Designing a nanobody against a DUF1993 protein

A glycine set in a helix marked the centre of this site. With no side chain of its own, it left an open patch of helix surface, flanked by alanines, an aspartate, a tyrosine and a serine. The target was a DUF1993 domain-containing protein from Alphaproteobacteria, and the binder was a 119-residue nanobody. All structures and outcomes here are model predictions, and experiments might show something different.

Target sequence: MLQGRAFLAARRDDAVDAGFFKQVQTACDSPKLCIARLSGIAAPVNDDSEATIAELQTRIADTLGYIASVPREAIDGQEAREVTLTFPGGEMKFLGQPYVTGFAIPNFYFHVTTAYILLRGAGVPVGKRDYMGERV

Starting nanobody: QVQLQESGGGLVQSGGSLRLSCAASRNIDEFLYSGWYRQAPGNQRELVASIFRTGRALYVDSVKGRFTISRDIAENTVYLQMNSLNPEDTAVYYCKGLELERRPGSEYWGKGTQVTVSS

Predicted complex (target, then binder):
Amino acid sequence: MLQGRAFLAARRDDAVDAGFFKQVQTACDSPKLCIARLSGIAAPVNDDSEATIAELQTRIADTLGYIASVPREAIDGQEAREVTLTFPGGEMKFLGQPYVTGFAIPNFYFHVTTAYILLRGAGVPVGKRDYMGERV
Amino acid sequence: QVQLQESGGGLVQSGGSLRLSCAASRNIDEFLYSGWYRQAPGNQRELVASIFRTGRALYVDSVKGRFTISRDIAENTVYLQMNSLNPEDTAVYYCKGLELERRPGSEYWGKGTQVTVSS
């Protein structure tokens, strides 16, 4: 997974707005809910109340801990498991593999990229290397 | 390197209780999470309970209300209190810890402790 905690840890000011917080929250929720939906192991619930970067870092750590705690065996073999997402306008149904490849992964990267763009727009000096997690 | 050592397993009658301990050689407050897993003969290892860096706990449905995971950071020890045991809880119980690092962290496992619940 991306170096999300290192990415946020490099930021020391509060020049970002509520839109950035929402992107980080959603970027955490996408993989968390993916694992919960495929494994059947309920994930910790977040109430989206973060008001500081430190609180976002805590959410990221909990998300990584949850994902790491779920055994591979709970996920392996779930390619055909039915996944239902409920929206105000209806439902979307997927099989497990198309859900991961067609929704969960693209959704995660959409929100990570949006958070990155918001940091750059706020003047945080981050670049592609920071996004990719490469060392100079 | 962190070493994990489980203790507290044994033979117990159905309805009884046991407390498992997982002593870490250092630094459990640096873990992203610690967890207890179990494996019965012929089965895959399964998650039982996790405790995250924030102290939040997660339990699988089969043990909810009967088991409690906790930790003592000063003693570098993770506990699993197991109450109302039944024969289906019979397994080798393993402790796991995942260290927080700049890249995906080091994962550590104990050697396991046997829990046997007689009917």

Residues are numbered sequentially along each chain, without an antibody numbering scheme. In the starting model, the binder's L32, Y33 and F52 gathered around that glycine, the target's G65. The binder's T54 and R56 engaged the target's D62, while its Y37 and K96 formed hydrogen bonds to the target backbone at S69 and A68, respectively. Each variant carried one substitution and was compared with the baseline, the best design up to that point.

1. L100→P, in the binder's CDR3, left the prediction about level. Neither leucine nor proline kept a steady contact with the target. Proline restricts the backbone, but this loop position apparently tolerated it. The baseline was unchanged.

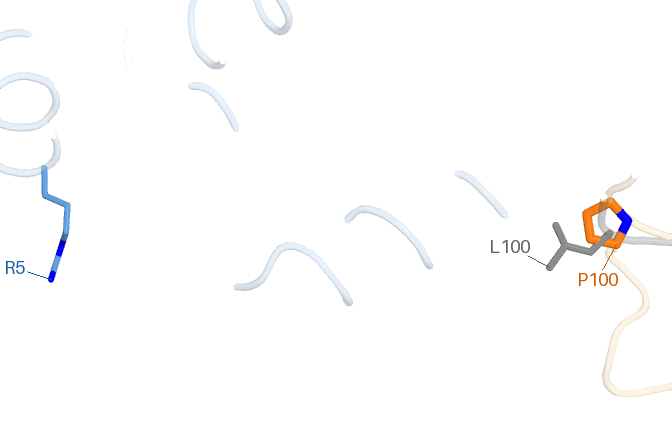
L100→P near the target's R5, with the old side chain in gray, the new one in orange and target residues in blue. These views use one predicted model apiece and draw its polar contacts as dashes; a bond that most other predictions lack is treated as absent in the text.

2. P104→H, also in CDR3, scored about the same as the baseline. Neither residue had a lasting hold on the target. The binder's neighboring R103 came to rest against the target's G133, without an evident benefit, and proline stayed.

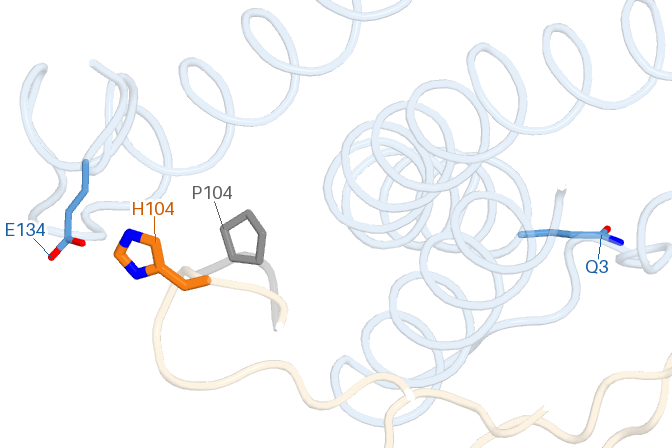
P104→H with the target's Q3 and E134.

3. R56→K, in CDR2, came out ahead in the prediction. Arginine had lain against the target's P44, hydrogen-bonded to the V45 backbone and formed a salt bridge with D62. Lysine only grazed those residues and N46. Elsewhere, the binder's T54 gained a backbone hydrogen bond to D62, and its L58 met the target's I41. The slimmer side chain may have let the loop settle better, outweighing the direct contacts it gave up. This variant became the baseline.

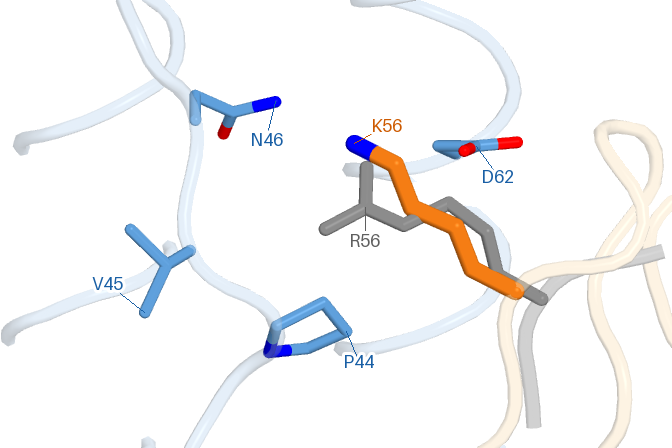
R56→K with the target's P44, V45, N46 and D62.

4. L32→Y, in CDR1, brought a predicted loss. Tyrosine covered the target's A61 and L64, as leucine had, but the surroundings shifted. The binder's Y33 lost its packing and hydrogen bond at A68, and T54 lost its backbone bond to D62, although L58 gained contact with the target's A43 and P44. The larger ring probably nudged its neighbors off the helix. Leucine was retained.

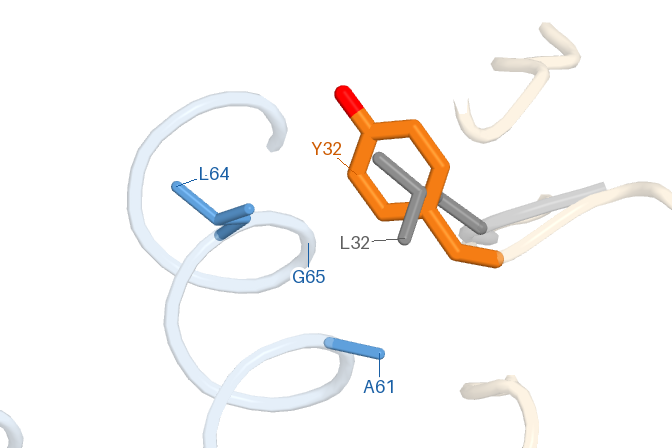
L32→Y with the target's A61, L64 and G65.

5. F52→Y, in CDR2, scored below the baseline. Both rings sat against the target's P44, G65 and Y66, and tyrosine added a hydrogen bond to S69. A hydroxyl entering a tight interface needs room and must shed water, and the new bond may not have repaid those costs. The substitution was dropped.

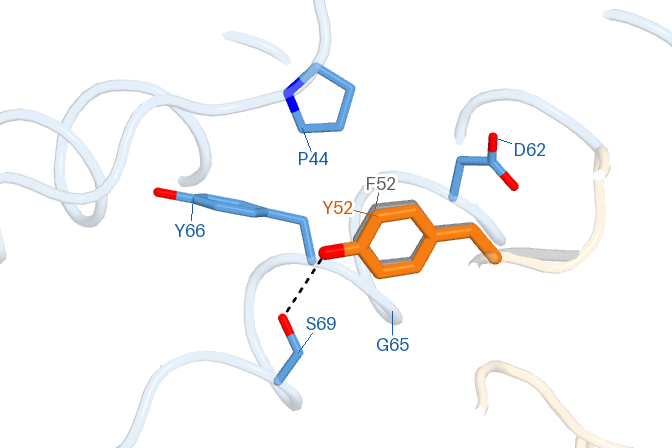
F52→Y with the target's P44, D62, G65, Y66 and S69.

6. With F52→N, the modelled interface deteriorated sharply. The nanobody could no longer be placed reliably, so no new contacts could be read. A short polar amide was presumably a poor cover for the largely nonpolar surface of the target's P44, G65 and Y66. The baseline kept phenylalanine.

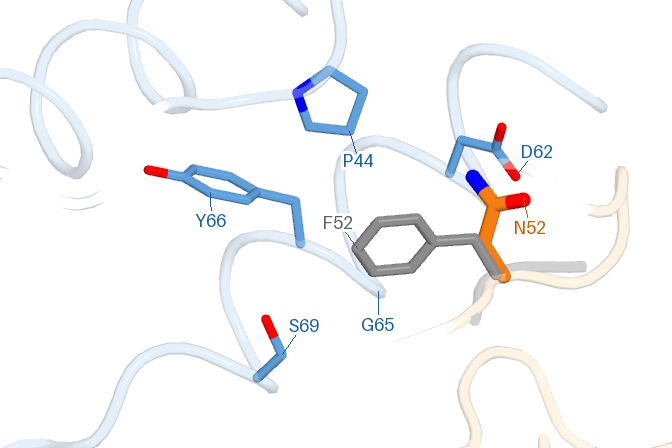
F52→N, laid onto the earlier design's pose, with the target's P44, D62, G65, Y66 and S69.

7. R53→S, next along CDR2, fell far behind in the prediction. Arginine had only brushed the target's A61 and D62, yet with serine the binder's position became uncertain. Such light contacts did not explain so large a loss. A bigger side chain might have supported the loop or sheltered the edge of the interface. Arginine remained.

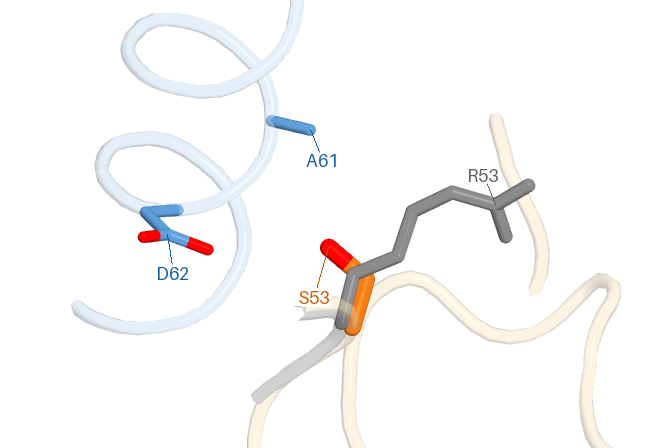
R53→S with the target's A61 and D62.

8. Y33→A, in CDR1, was computed to be roughly neutral. Tyrosine had covered the target's G65, A68 and S69 and hydrogen-bonded to the A68 backbone, whereas alanine reached only G65. Meanwhile, the binder's S50 gained a hydrogen bond to S69, F52 met D62, and K56 leaned on P44. The T54 backbone bond to D62 and the L58 contact with I41 disappeared. Gains and losses seemed to cancel, suggesting that the ring was dispensable despite its contacts. The baseline stood.

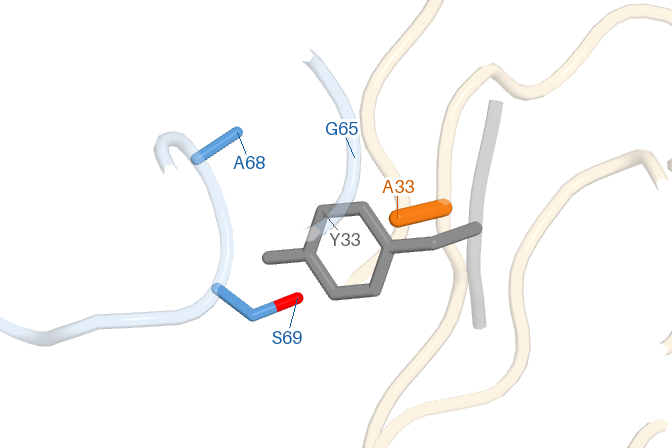
Y33→A with the target's G65, A68 and S69.

9. R102→F, in CDR3, was computed to be unfavorable. Arginine had made glancing contact with the target's A68, and phenylalanine found no steady partner. That small difference hardly accounted for the result, though leaving a hydrophobic ring unpartnered may have contributed. The variant was set aside.

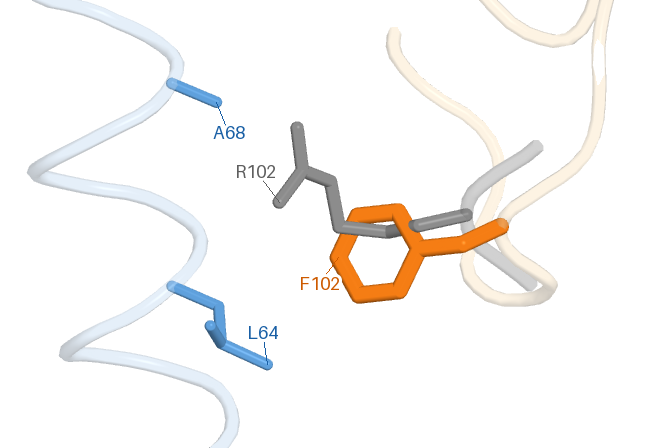
R102→F with the target's L64 and A68.

10. R102→V came out behind in the prediction. Valine also lost the light touch on the target's A68, and the binder's T54 lost its backbone bond to D62. Since a large and a small hydrophobic residue both did worse, arginine's charge or flexible reach may have mattered. It was kept.

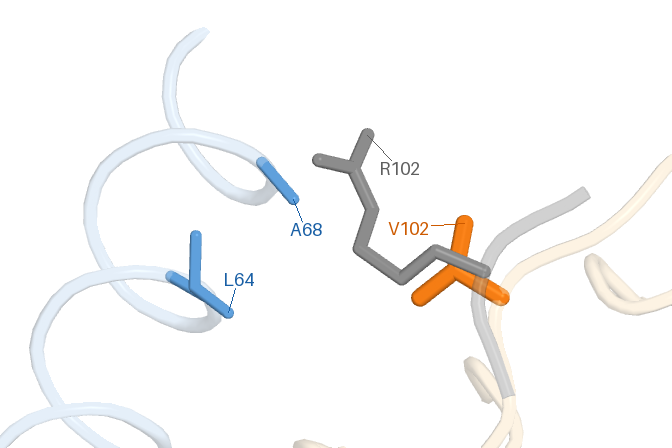
R102→V with the target's L64 and A68.

11. S50→K, in CDR2, produced a large predicted loss. Serine had sat just within reach of the target's S69. Lysine formed a salt bridge with D62, but with the nanobody docked differently. The original arrangement probably had no room for a long charged side chain here, so the salt bridge came at the expense of the overall fit. Serine stayed.

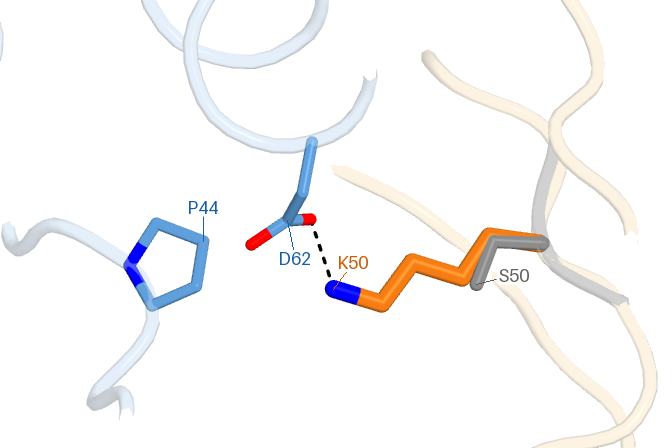
S50→K, with the old binder laid onto the new pose, beside the target's P44 and D62.

12. F52→W scored far below the baseline. Phenylalanine had fitted against the target's P44, G65 and Y66, but tryptophan gave no dependable docking arrangement. Together with the tyrosine result, this suggested a space that could not accept anything larger than phenylalanine. The substitution was not carried forward.

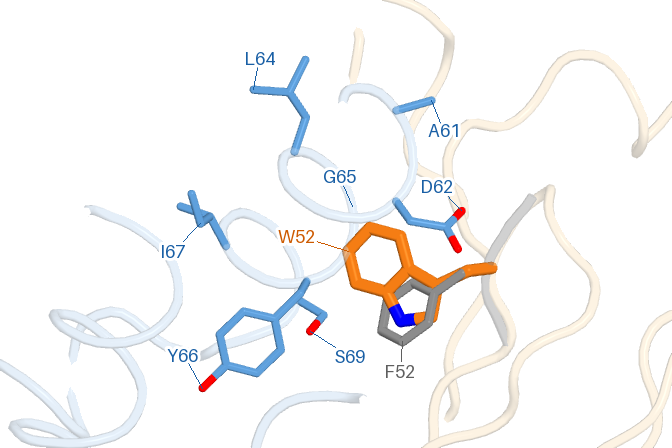
F52→W, laid onto the earlier design's pose, with the target's A61, D62, L64, G65, Y66, I67 and S69.

13. R53→Y made little difference to the prediction. Where arginine had skimmed the target's A61 and D62, tyrosine lay against T58 and A61 and made a backbone hydrogen bond to D62. Set beside the serine variant, this implied that size mattered more than positive charge at this position. The added contacts brought no clear advantage, and the baseline held.

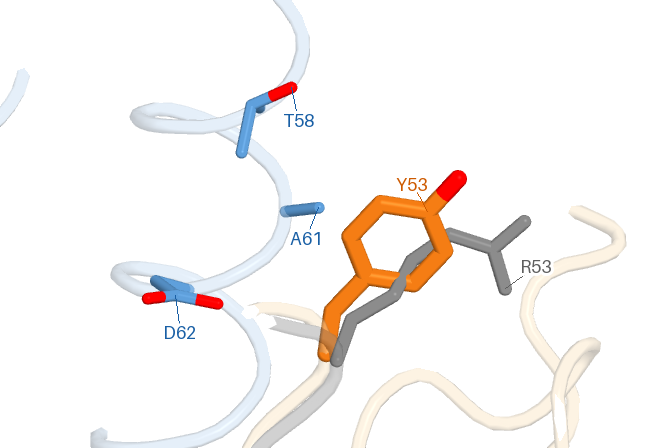
R53→Y with the target's T58, A61 and D62.

14. With Y33→M, the modelled interface improved. Methionine kept contact with the target's G65 and S69 but gave up tyrosine's interactions with A68. The binder's S50 gained a hydrogen bond to S69, F52 met D62, and L47 shifted from P71 to S69, while T54 lost its backbone bond to D62. The S50 and F52 gains had also appeared with alanine, so they were unlikely to be the whole explanation. Methionine may have relieved the ring's crowding while still reaching S69, which alanine did not. This variant, which retained K56, became the baseline.

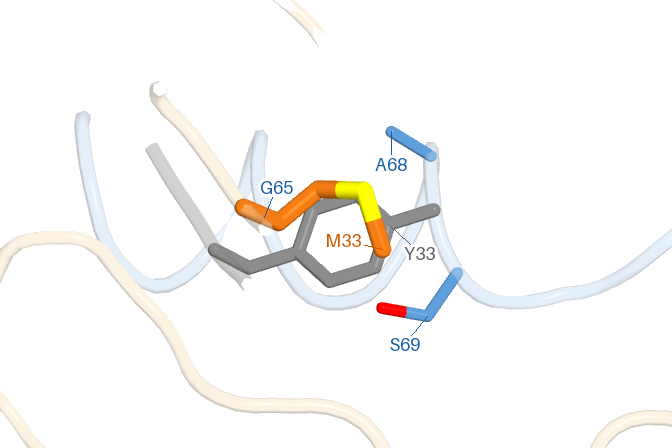
Y33→M with the target's G65, A68 and S69.

15. F52→L gave a predicted gain. Leucine touched the same target residues as phenylalanine did in this baseline: P44, D62, G65 and Y66. The binder's R53 and T54 both gained backbone hydrogen bonds to D62, and L58 met P44. The L47 contact with S69 was lost, as was a salt bridge to D62 that K56 had formed in the baseline. A smaller but still hydrophobic side chain plausibly let CDR2 draw closer to the helix. Leucine was tested only alongside M33, so its benefit may have depended on that neighbor. It joined the baseline.

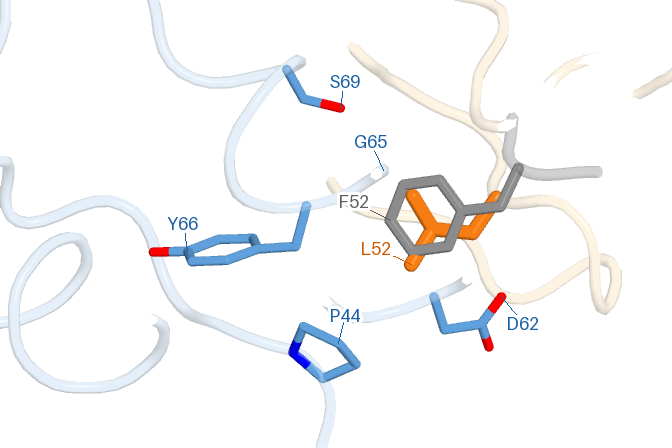
F52→L with the target's P44, D62, G65, Y66 and S69.

16. D29→S, in CDR1, came out about even in the prediction. Neither side chain engaged the target steadily, so removing the charge had little at the interface to affect. Aspartate was retained.

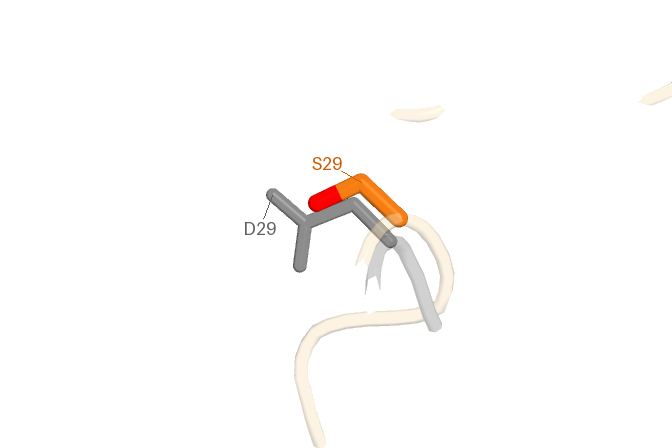
D29→S, with no target residue close enough to be drawn.

The best design was variant 15, which combined R56→K, Y33→M and F52→L. It scored far above the starting nanobody, and its interface was predicted with confidence.

Final nanobody: QVQLQESGGGLVQSGGSLRLSCAASRNIDEFLMSGWYRQAPGNQRELVASILRTGKALYVDSVKGRFTISRDIAENTVYLQMNSLNPEDTAVYYCKGLELERRPGSEYWGKGTQVTVSS

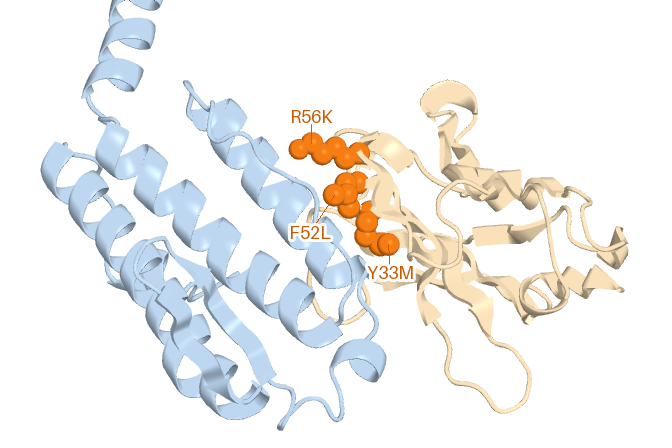
The whole final complex, with the target in pale blue, the binder in pale orange and the side chains that differ from the start as orange spheres.

The predictions favored covering the target's helix around G65 with medium-sized, nonaromatic hydrophobic side chains. The binder's L32 lay over A61 and L64, M33 over G65 and S69, and L52 between the helix and P44, with L58 alongside on P44 and Y66. Hydrogen bonds held this patch from either side. The target's D62 took them from the R53 backbone and from T54, its S69 from Y37 and a small S50, and its A68 backbone from K96. At the margins, the binder's L47 met I41 and P71, Q44 met E73, and R103 met V136.

The models also preferred a large side chain at binder position 53, lysine over arginine at 56, and arginine over the hydrophobic residues tried at 102. The substitutions at 29, 100 and 104 made little difference. The choices to avoid were tyrosine at 32, lysine at 50, serine at 53, and anything polar or larger than phenylalanine at 52. At this site, a close fit appeared to count for more than an extra hydrogen bond or salt bridge from a bulky side chain.